The target is a farnesoic acid O-methyl transferase domain-containing protein from the limpet Patella caerulea, or possibly one domain of it. Its binding site combines strands, bearing mainly nonpolar side chains, with several loops.

Target sequence: MVSMYNSWITFTVCCMVLTKCEIIYLGASSPYMEFRNIEQQESKLVWIKGCKDGVVGLFESVNISSLVFELVIGGWGNTITAIRIHSPINSQVYARDKMLMLIPNEYTPFWIKWTRTTVYIRPGTIDNNGPVIQWTRNDTISIRYMAFRTGTQCPLKYALDLSCSRVDVTRHA

The starting binder is a 115-residue nanobody: QVQLQESGGGLVQAGGSLRLSCAASGSTLSTGMMTWYRQAPGKQREWVATMYGSGYTYYASSVEGRFTLSRDNAKNTVYLQMNSLKPEDTAVYYCNLAKDFREYWGQGTQVTVSS

Predicted complex (target, then binder):
Amino acid sequence: MVSMYNSWITFTVCCMVLTKCEIIYLGASSPYMEFRNIEQQESKLVWIKGCKDGVVGLFESVNISSLVFELVIGGWGNTITAIRIHSPINSQVYARDKMLMLIPNEYTPFWIKWTRTTVYIRPGTIDNNGPVIQWTRNDTISIRYMAFRTGTQCPLKYALDLSCSRVDVTRHA
Amino acid sequence: QVQLQESGGGLVQAGGSLRLSCAASGSTLSTGMMTWYRQAPGKQREWVATMYGSGYTYYASSVEGRFTLSRDNAKNTVYLQMNSLKPEDTAVYYCNLAKDFREYWGQGTQVTVSS
């Protein structure tokens, strides 16, 4: 009786170890989709796999017109990472860096941090004193959602959790 | 299993040089993002320099022009050449590999720069 109870307790504790993996797959020419509520956060680690144009949008609502920062990671043929505002007619680039890029066939980590005025993009998994790209707006904003899109040529995969390596094999296109 | 081993730390006078090495086993460095961090006692860990899988390098402003990253793919090793060392460069230096949704750390190597 006691051994059965001890086995159940041990088995229950083992089974409560949960891994969460979320991989977002977007084909080429995908519009903004896969909105994630980030209201309770001030940073996000995003792993990106693809050949270029890993685009992350920060929004005040799920309405695509509420875009406040557009982060183009590995833009211009995977040669430039930039912060811009995108519109159907014109794009205004506010900050860029020619040394941040995607690694072909690998997930590359980017630490994205924001305030009510500023966004930061840092390579890697740690929010340290290693700034790379930032841009500050003249107004205050309320970032509540993160969403993803692609450019015209490359499908992309976005991963939002560090545990994705354990469950990646079950992903479908 | 992926393991990282730092070496090359030690005691050096200000103005001197050291070359740190980070050797990897169980994973290929050229397909990951390699970063050197440093941490002085009582301080937060500080980013120093990063090499992307492509070979591009990026440096903290406090070390740019003095520190240089390089990689030997045959030895699966990244090097940090540290020149014109200052007492404020004194820290434990850690290498980090970010690859396949995982992060790997070495145990660190002590660098002490005396005046």

Numbering runs sequentially along each chain, without an antibody scheme. No binder here has been made or tested, so all structures and outcomes are computed. Each candidate is built on the baseline, the best design so far, and compared with it. Replacements are always in the binder.

## Candidate 1

Q: Gly32 in CDR1 grazes target Ile103, while Phe101 in CDR3 nestles among target Ile23, Trp47, Tyr107, Ala159, Cys164 and Ser165. Does Gly32→Val with Phe101→Lys improve binding, or is it a liability?

A: It's a predicted liability, and the baseline stays. No reliable binding arrangement emerges. Lysine's charge probably suits this largely nonpolar pocket poorly, though valine may also contribute.

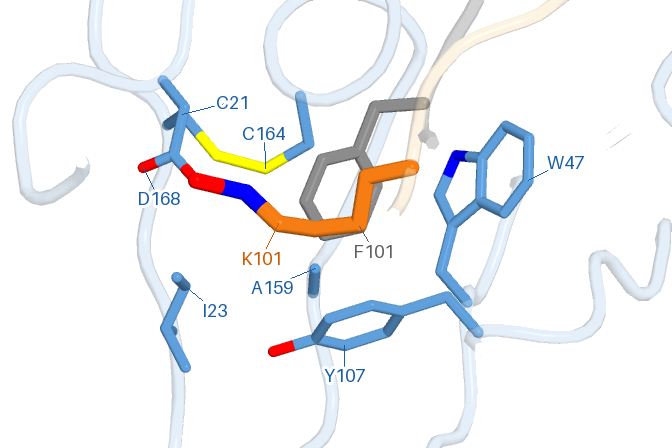
Phe101→Lys, with the old side chain gray, the new one orange and target residues, including Ile23, Trp47 and Tyr107, blue. In every panel, a dashed line is a polar contact in that particular model; the text follows the consensus of the predictions, so the two can differ.

## Candidate 2

Q: Tyr58 in CDR2 hydrogen-bonds to target Asp97 and touches Met99 and Val132. What is your verdict on Tyr58→Ser with Phe101→Gln in the pocket: a help, a hindrance, or neither?

A: A hindrance to predicted binding, with the binder's placement uncertain. Both replacements trade an aromatic ring for a polar group, so either could cost nonpolar contact.

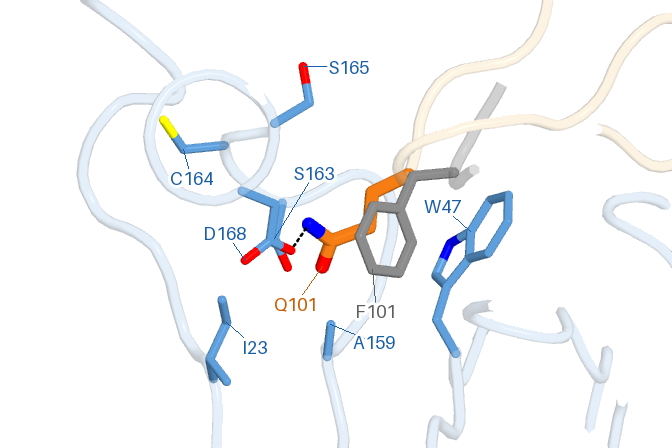
Phe101→Gln beside target Ile23, Trp47 and Ala159.

## Candidate 3

Q: Tyr52 in CDR2 rests against target Met99, Leu100 and Pro123. Is Tyr52→Arg favourable or unfavourable for binding?

A: Neither; it looks neutral in the prediction and is not kept. Arginine hydrogen-bonds to target Thr108 and the backbone of Lys98 and Met99, and touches Ile103. The binder shifts: its Tyr58 exchanges the bond to target Asp97 for one to Lys98's backbone, its Thr50 gains contact, and its Thr31 and Met33 each lose one. Gains and losses seem to cancel.

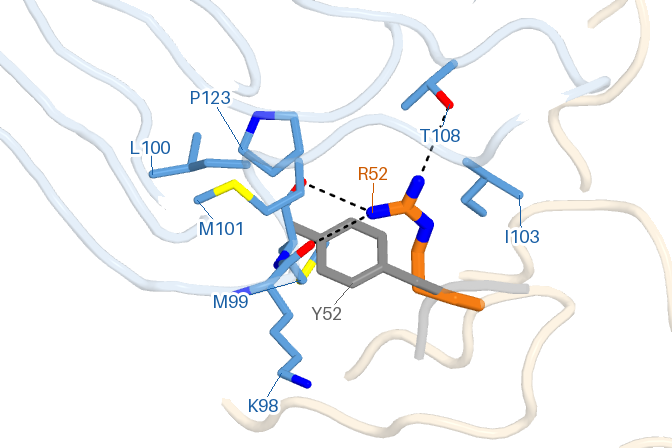
Tyr52→Arg beside target Lys98, Met99, Ile103 and Thr108.

## Candidate 4

Q: Gly32 skims target Ile103, and Phe101 occupies the pocket. What does Gly32→Tyr with Phe101→Glu do to the interaction?

A: It loosens the predicted interaction, leaving no dependable model of the complex. Burying glutamate's charge is probably costly, but tyrosine's added bulk could matter too.

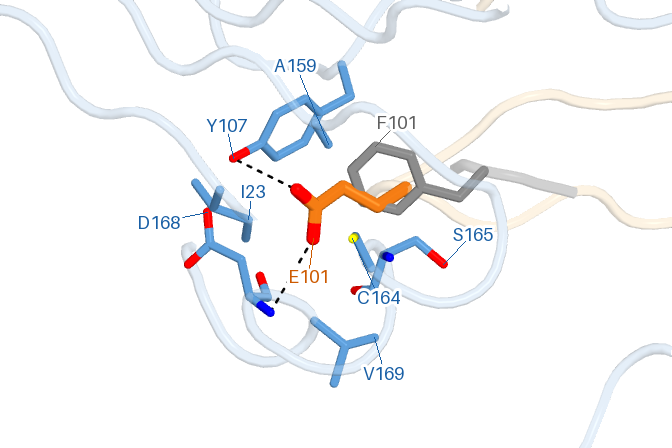
Phe101→Glu beside target Ile23, Tyr107 and Ala159.

## Candidate 5

Q: Gly53 in CDR2 brushes target Ile103, and Ala98 in CDR3 sits against target Pro109. Is Gly53→Ala with Ala98→Arg affinity-enhancing, affinity-reducing or affinity-neutral?

A: Affinity-reducing, as modelled, and the binder finds no convincing position. Both replacements enlarge small residues, so crowding at either is plausible.

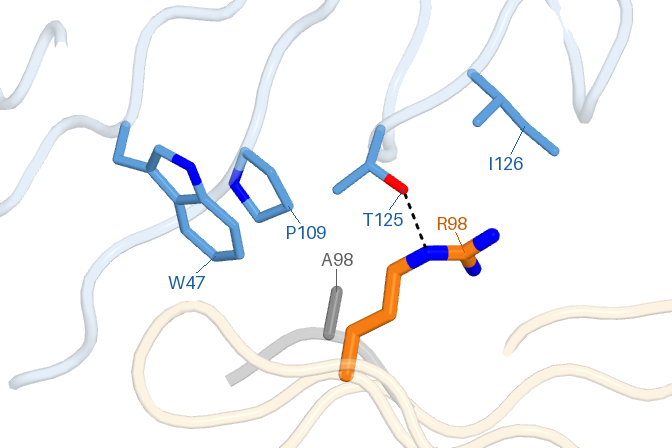
Ala98→Arg beside target Trp47, Pro109, Thr125 and Ile126.

## Candidate 6

Q: Thr31 in CDR1 contacts target Glu106, while Lys99 in CDR3 lightly touches target Trp47 and Glu106. How does Thr31→Met with Lys99→Arg look for binding?

A: Poor; predicted binding deteriorates. Arginine keeps the positive charge near target Glu106, but without a trustworthy structure, contacts cannot explain the decline.

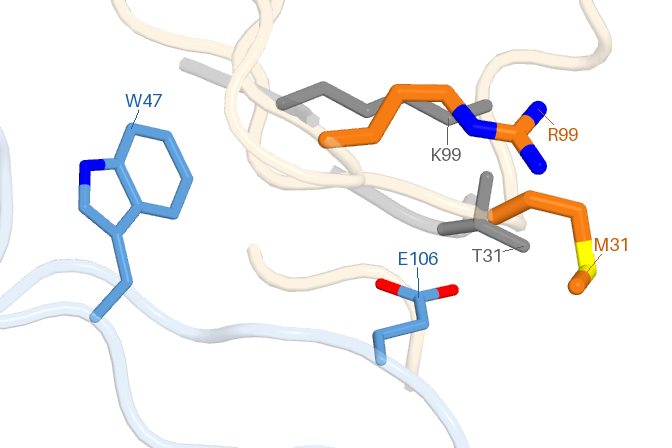
Thr31→Met and Lys99→Arg beside target Trp47 and Glu106.

## Candidate 7

Q: Phe101 lies against target Ile23, Trp47, Tyr107 and their neighbours. Does Phe101→Trp alone improve binding, or is it a liability?

A: It's a liability in the prediction, and how the binder docks becomes unclear. Tryptophan is also aromatic, so its greater size or different shape is the likely problem. The starting design remains the baseline.

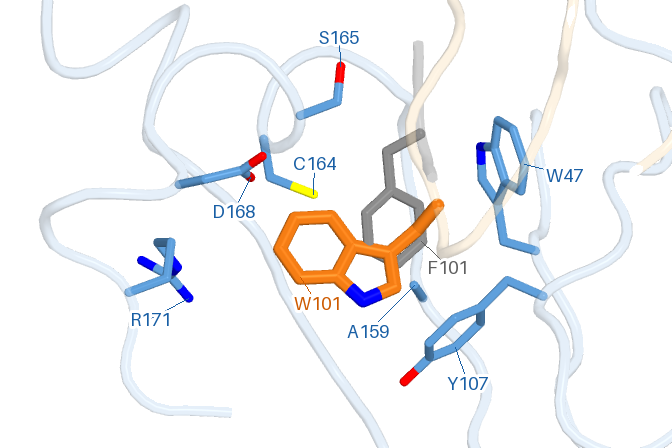
Phe101→Trp beside target Trp47, Tyr107 and Ala159.

## Candidate 8

Q: Tyr52 and Tyr58 both touch target Met99, and Tyr58 bonds to target Asp97. Is Tyr52→Arg with Tyr58→Phe a help, a hindrance, or neither?

A: A help to predicted binding, and both enter the baseline. Arg52 hydrogen-bonds to the backbone of target Lys98, Met99 and Met101, while Phe58 leans on Lys98 and Met99. The binder shifts, bringing its Glu46 and Trp47 backbone to target Asn129 and its Thr50 to Met99, though its Thr31 leaves target Glu106.

Since arginine alone is neutral, Phe58 makes the difference in this pairing. Perhaps the shifted position, away from target Asp97, suits a ring without a hydroxyl.

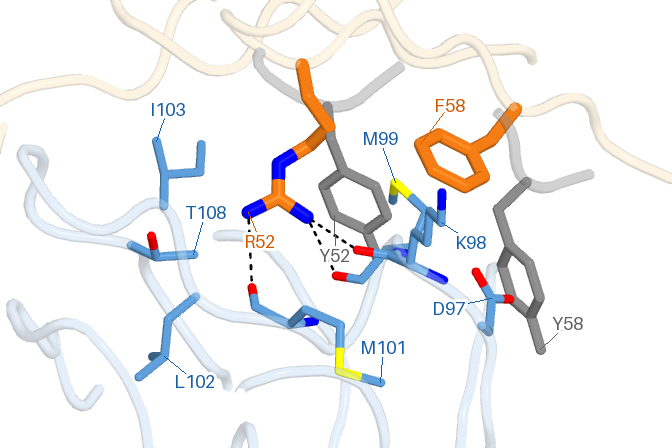
Tyr52→Arg and Tyr58→Phe beside target Lys98, Met99, Met101 and Ile103.

## Candidate 9

Q: Glu103 in CDR3 touches and hydrogen-bonds to target Thr125. Is Glu103→Ser favourable or unfavourable?

A: Strongly favourable for predicted binding, and it joins the baseline. Serine keeps both interactions, and binder Thr31 regains target Glu106. A short, uncharged side chain may make the bond at less cost in lost motion and displaced water, although the contacts hardly explain so large a gain.

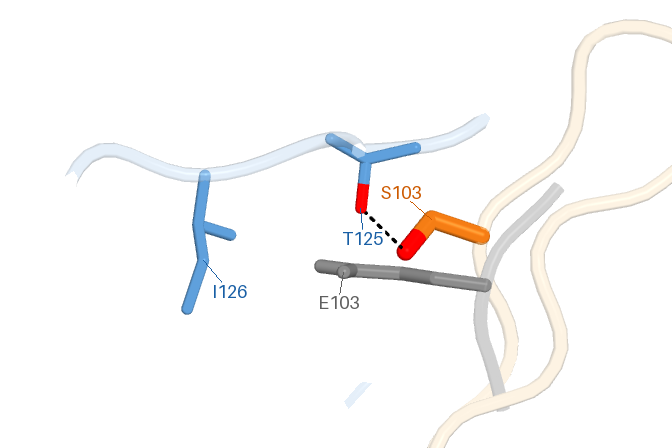
Glu103→Ser beside target Thr125 and Ile126.

## Candidate 10

Q: Asp100 in CDR3 makes only glancing contact with target Trp47. What does Asp100→Gly do to the interaction?

A: It loosens the modelled interaction and is dropped. Glycine makes no lasting target contact, and binder Thr31 loses target Glu106. Extra flexibility may unsettle the loop right beside binder Phe101.

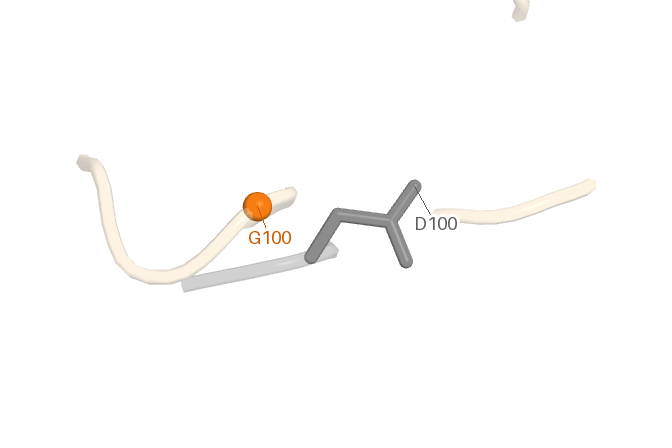
Asp100→Gly, with no target residue near enough to draw.

## Candidate 11

Q: In the current baseline, Phe101 contacts target Cys21, Ile23, Trp47, Tyr107 and Ala159. Is Phe101→Trp here affinity-enhancing, affinity-reducing or affinity-neutral?

A: Sharply affinity-reducing, by prediction. Tryptophan stays in the pocket, touching target Cys164 instead of Cys21. Binder Arg52 gains contact with target Thr108, while Thr31 loses target Glu106. These modest changes explain little, but the larger ring may fit awkwardly.

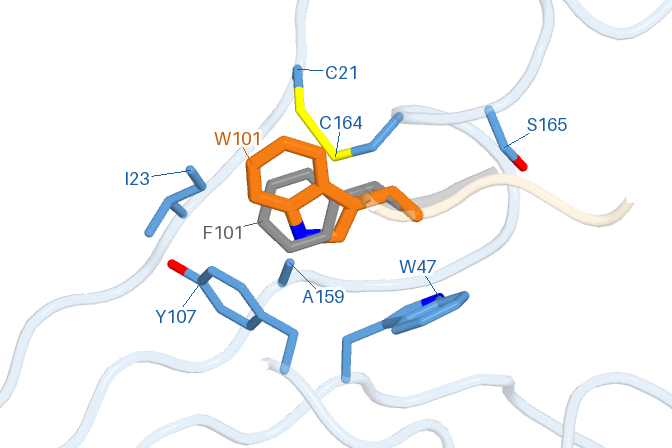
Phe101→Trp among target Ile23, Trp47, Tyr107 and Cys164.

## Candidate 12

Q: Gly53 now grazes target Glu106, and Phe101 fills the pocket. How does Gly53→Phe with Phe101→Asn look for binding?

A: Very poor; predicted binding falls steeply, with no credible docking. Asparagine is probably too small and polar for the pocket, and a ring at 53 may crowd the interface. Their effects cannot be separated.

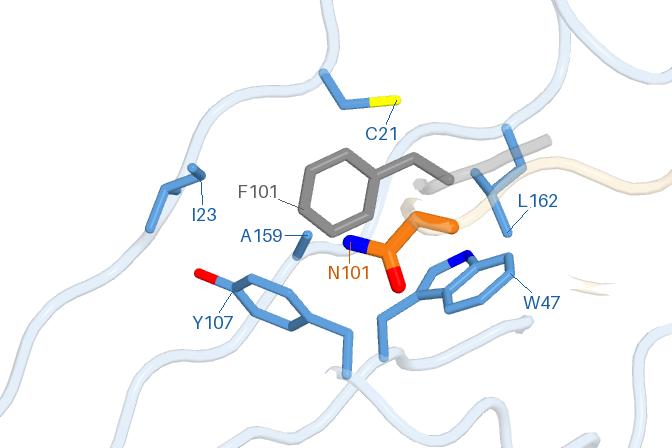
Phe101→Asn, laid onto the earlier design's pose, beside target Ile23, Trp47 and Tyr107.

## Candidate 13

Q: Phe101 still sits among target Cys21, Ile23, Trp47, Tyr107 and Ala159. Does Phe101→Met improve binding, or is it a liability?

A: Neither; it's predicted to be neutral, so the baseline stands. Methionine keeps those contacts except Cys21 and adds Cys164, while binder Arg52 loses a hydrogen bond to target Thr108. A flexible nonpolar chain apparently can substitute for the ring.

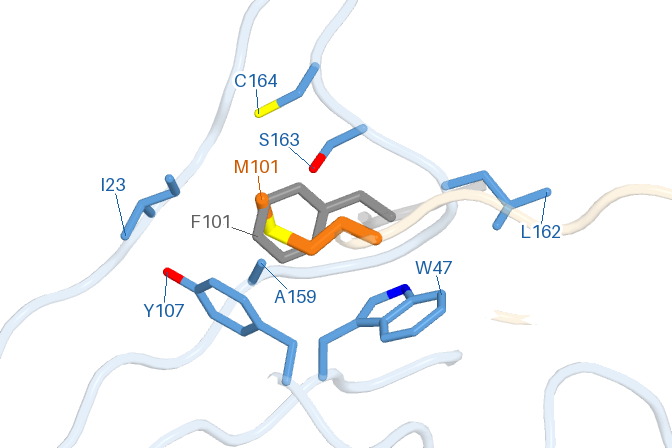
Phe101→Met among target Ile23, Trp47, Tyr107 and Ala159.

## Candidate 14

Q: With Gly53 skimming target Glu106 and Phe101 in the pocket, is Gly53→Arg with Phe101→Ile a help, a hindrance, or neither?

A: A large hindrance to computed binding, even though Arg53 forms a salt bridge with target Glu106. Isoleucine reaches target Cys164 but misses Cys21 and Ile23. Binder Thr31, Met33 and Arg52 also lose their links to target Glu106, Pro123 and Thr108, respectively. The short, branched isoleucine may underfill the pocket, or arginine may displace its neighbours.

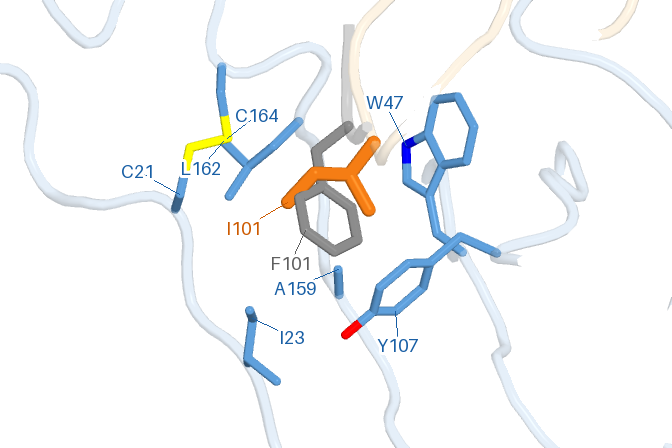
Phe101→Ile beside target Ile23, Trp47, Tyr107 and Ala159.

## Candidate 15

Q: Ser54 in CDR2 has no persistent target contact, while Phe101 occupies the pocket. Is Ser54→Gly with Phe101→Met favourable or unfavourable?

A: Favourable in the prediction, and both are kept. Binder Met101 touches target Ile23, Trp47, Tyr107 and Ala159 and forms a backbone-to-backbone hydrogen bond with Ser163. Binder Arg52 trades its bond to target Thr108 for one to Leu102's backbone.

Methionine alone is neutral, so Gly54 supplies the difference in this context. It stays clear of the target, and may instead let CDR2 bend to position Arg52 better.

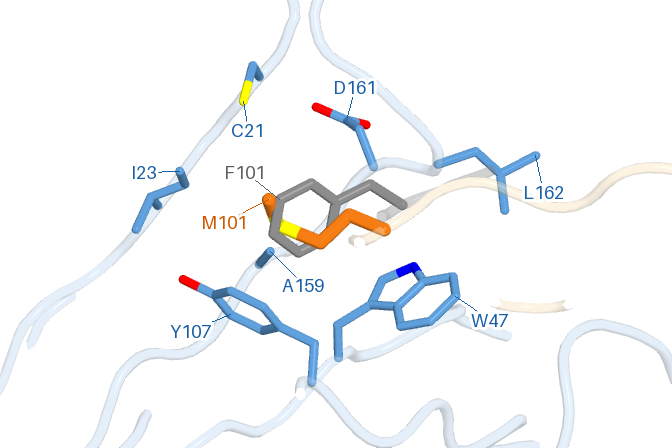
Phe101→Met beside target Ile23, Trp47, Tyr107 and Ala159.

## What this target wants

Candidate 15 is the overall best, with a confidently modelled interface and far better predicted binding than the start. It carries Tyr52→Arg, Ser54→Gly, Tyr58→Phe, Phe101→Met and Glu103→Ser.

Final sequence: QVQLQESGGGLVQAGGSLRLSCAASGSTLSTGMMTWYRQAPGKQREWVATMRGGGYTFYASSVEGRFTLSRDNAKNTVYLQMNSLKPEDTAVYYCNLAKDMRSYWGQGTQVTVSS

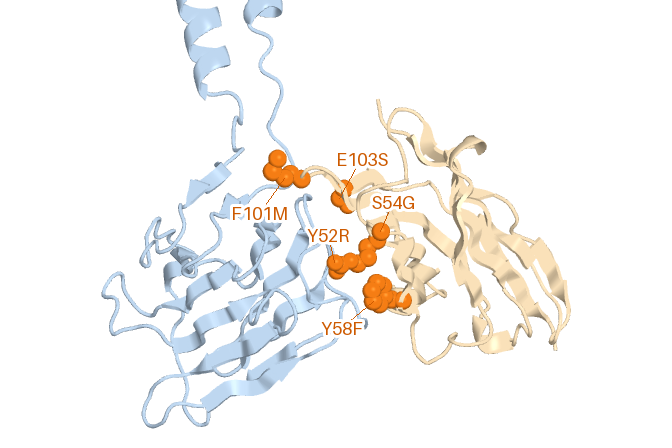
The final complex, with the target pale blue, the binder pale orange and side chains that differ from the start as orange spheres.

At binder position 101, the predictions favor methionine or phenylalanine to fill the pocket formed by target Ile23, Trp47, Tyr107 and Ala159. In CDR2, they favor Arg52 bonding to the target's loop backbone, paired with Phe58 against target Lys98 and Met99, and glycine at 54, at least alongside binder Met101. At 103, they strongly favor a small, uncharged serine bonding to target Thr125.

Binder Thr31, Met33, Tyr37, Trp47 and Trp105 supply further contacts, with the nonpolar and aromatic side chains among them covering target Pro109, Met99 and the stretch from Pro123 to Pro131.

The predictions argue against tryptophan at binder position 101 and glycine at 100. Charged or polar residues or isoleucine at 101, and larger residues at 32, 53 or 98, also look best avoided, though that evidence comes only from paired replacements.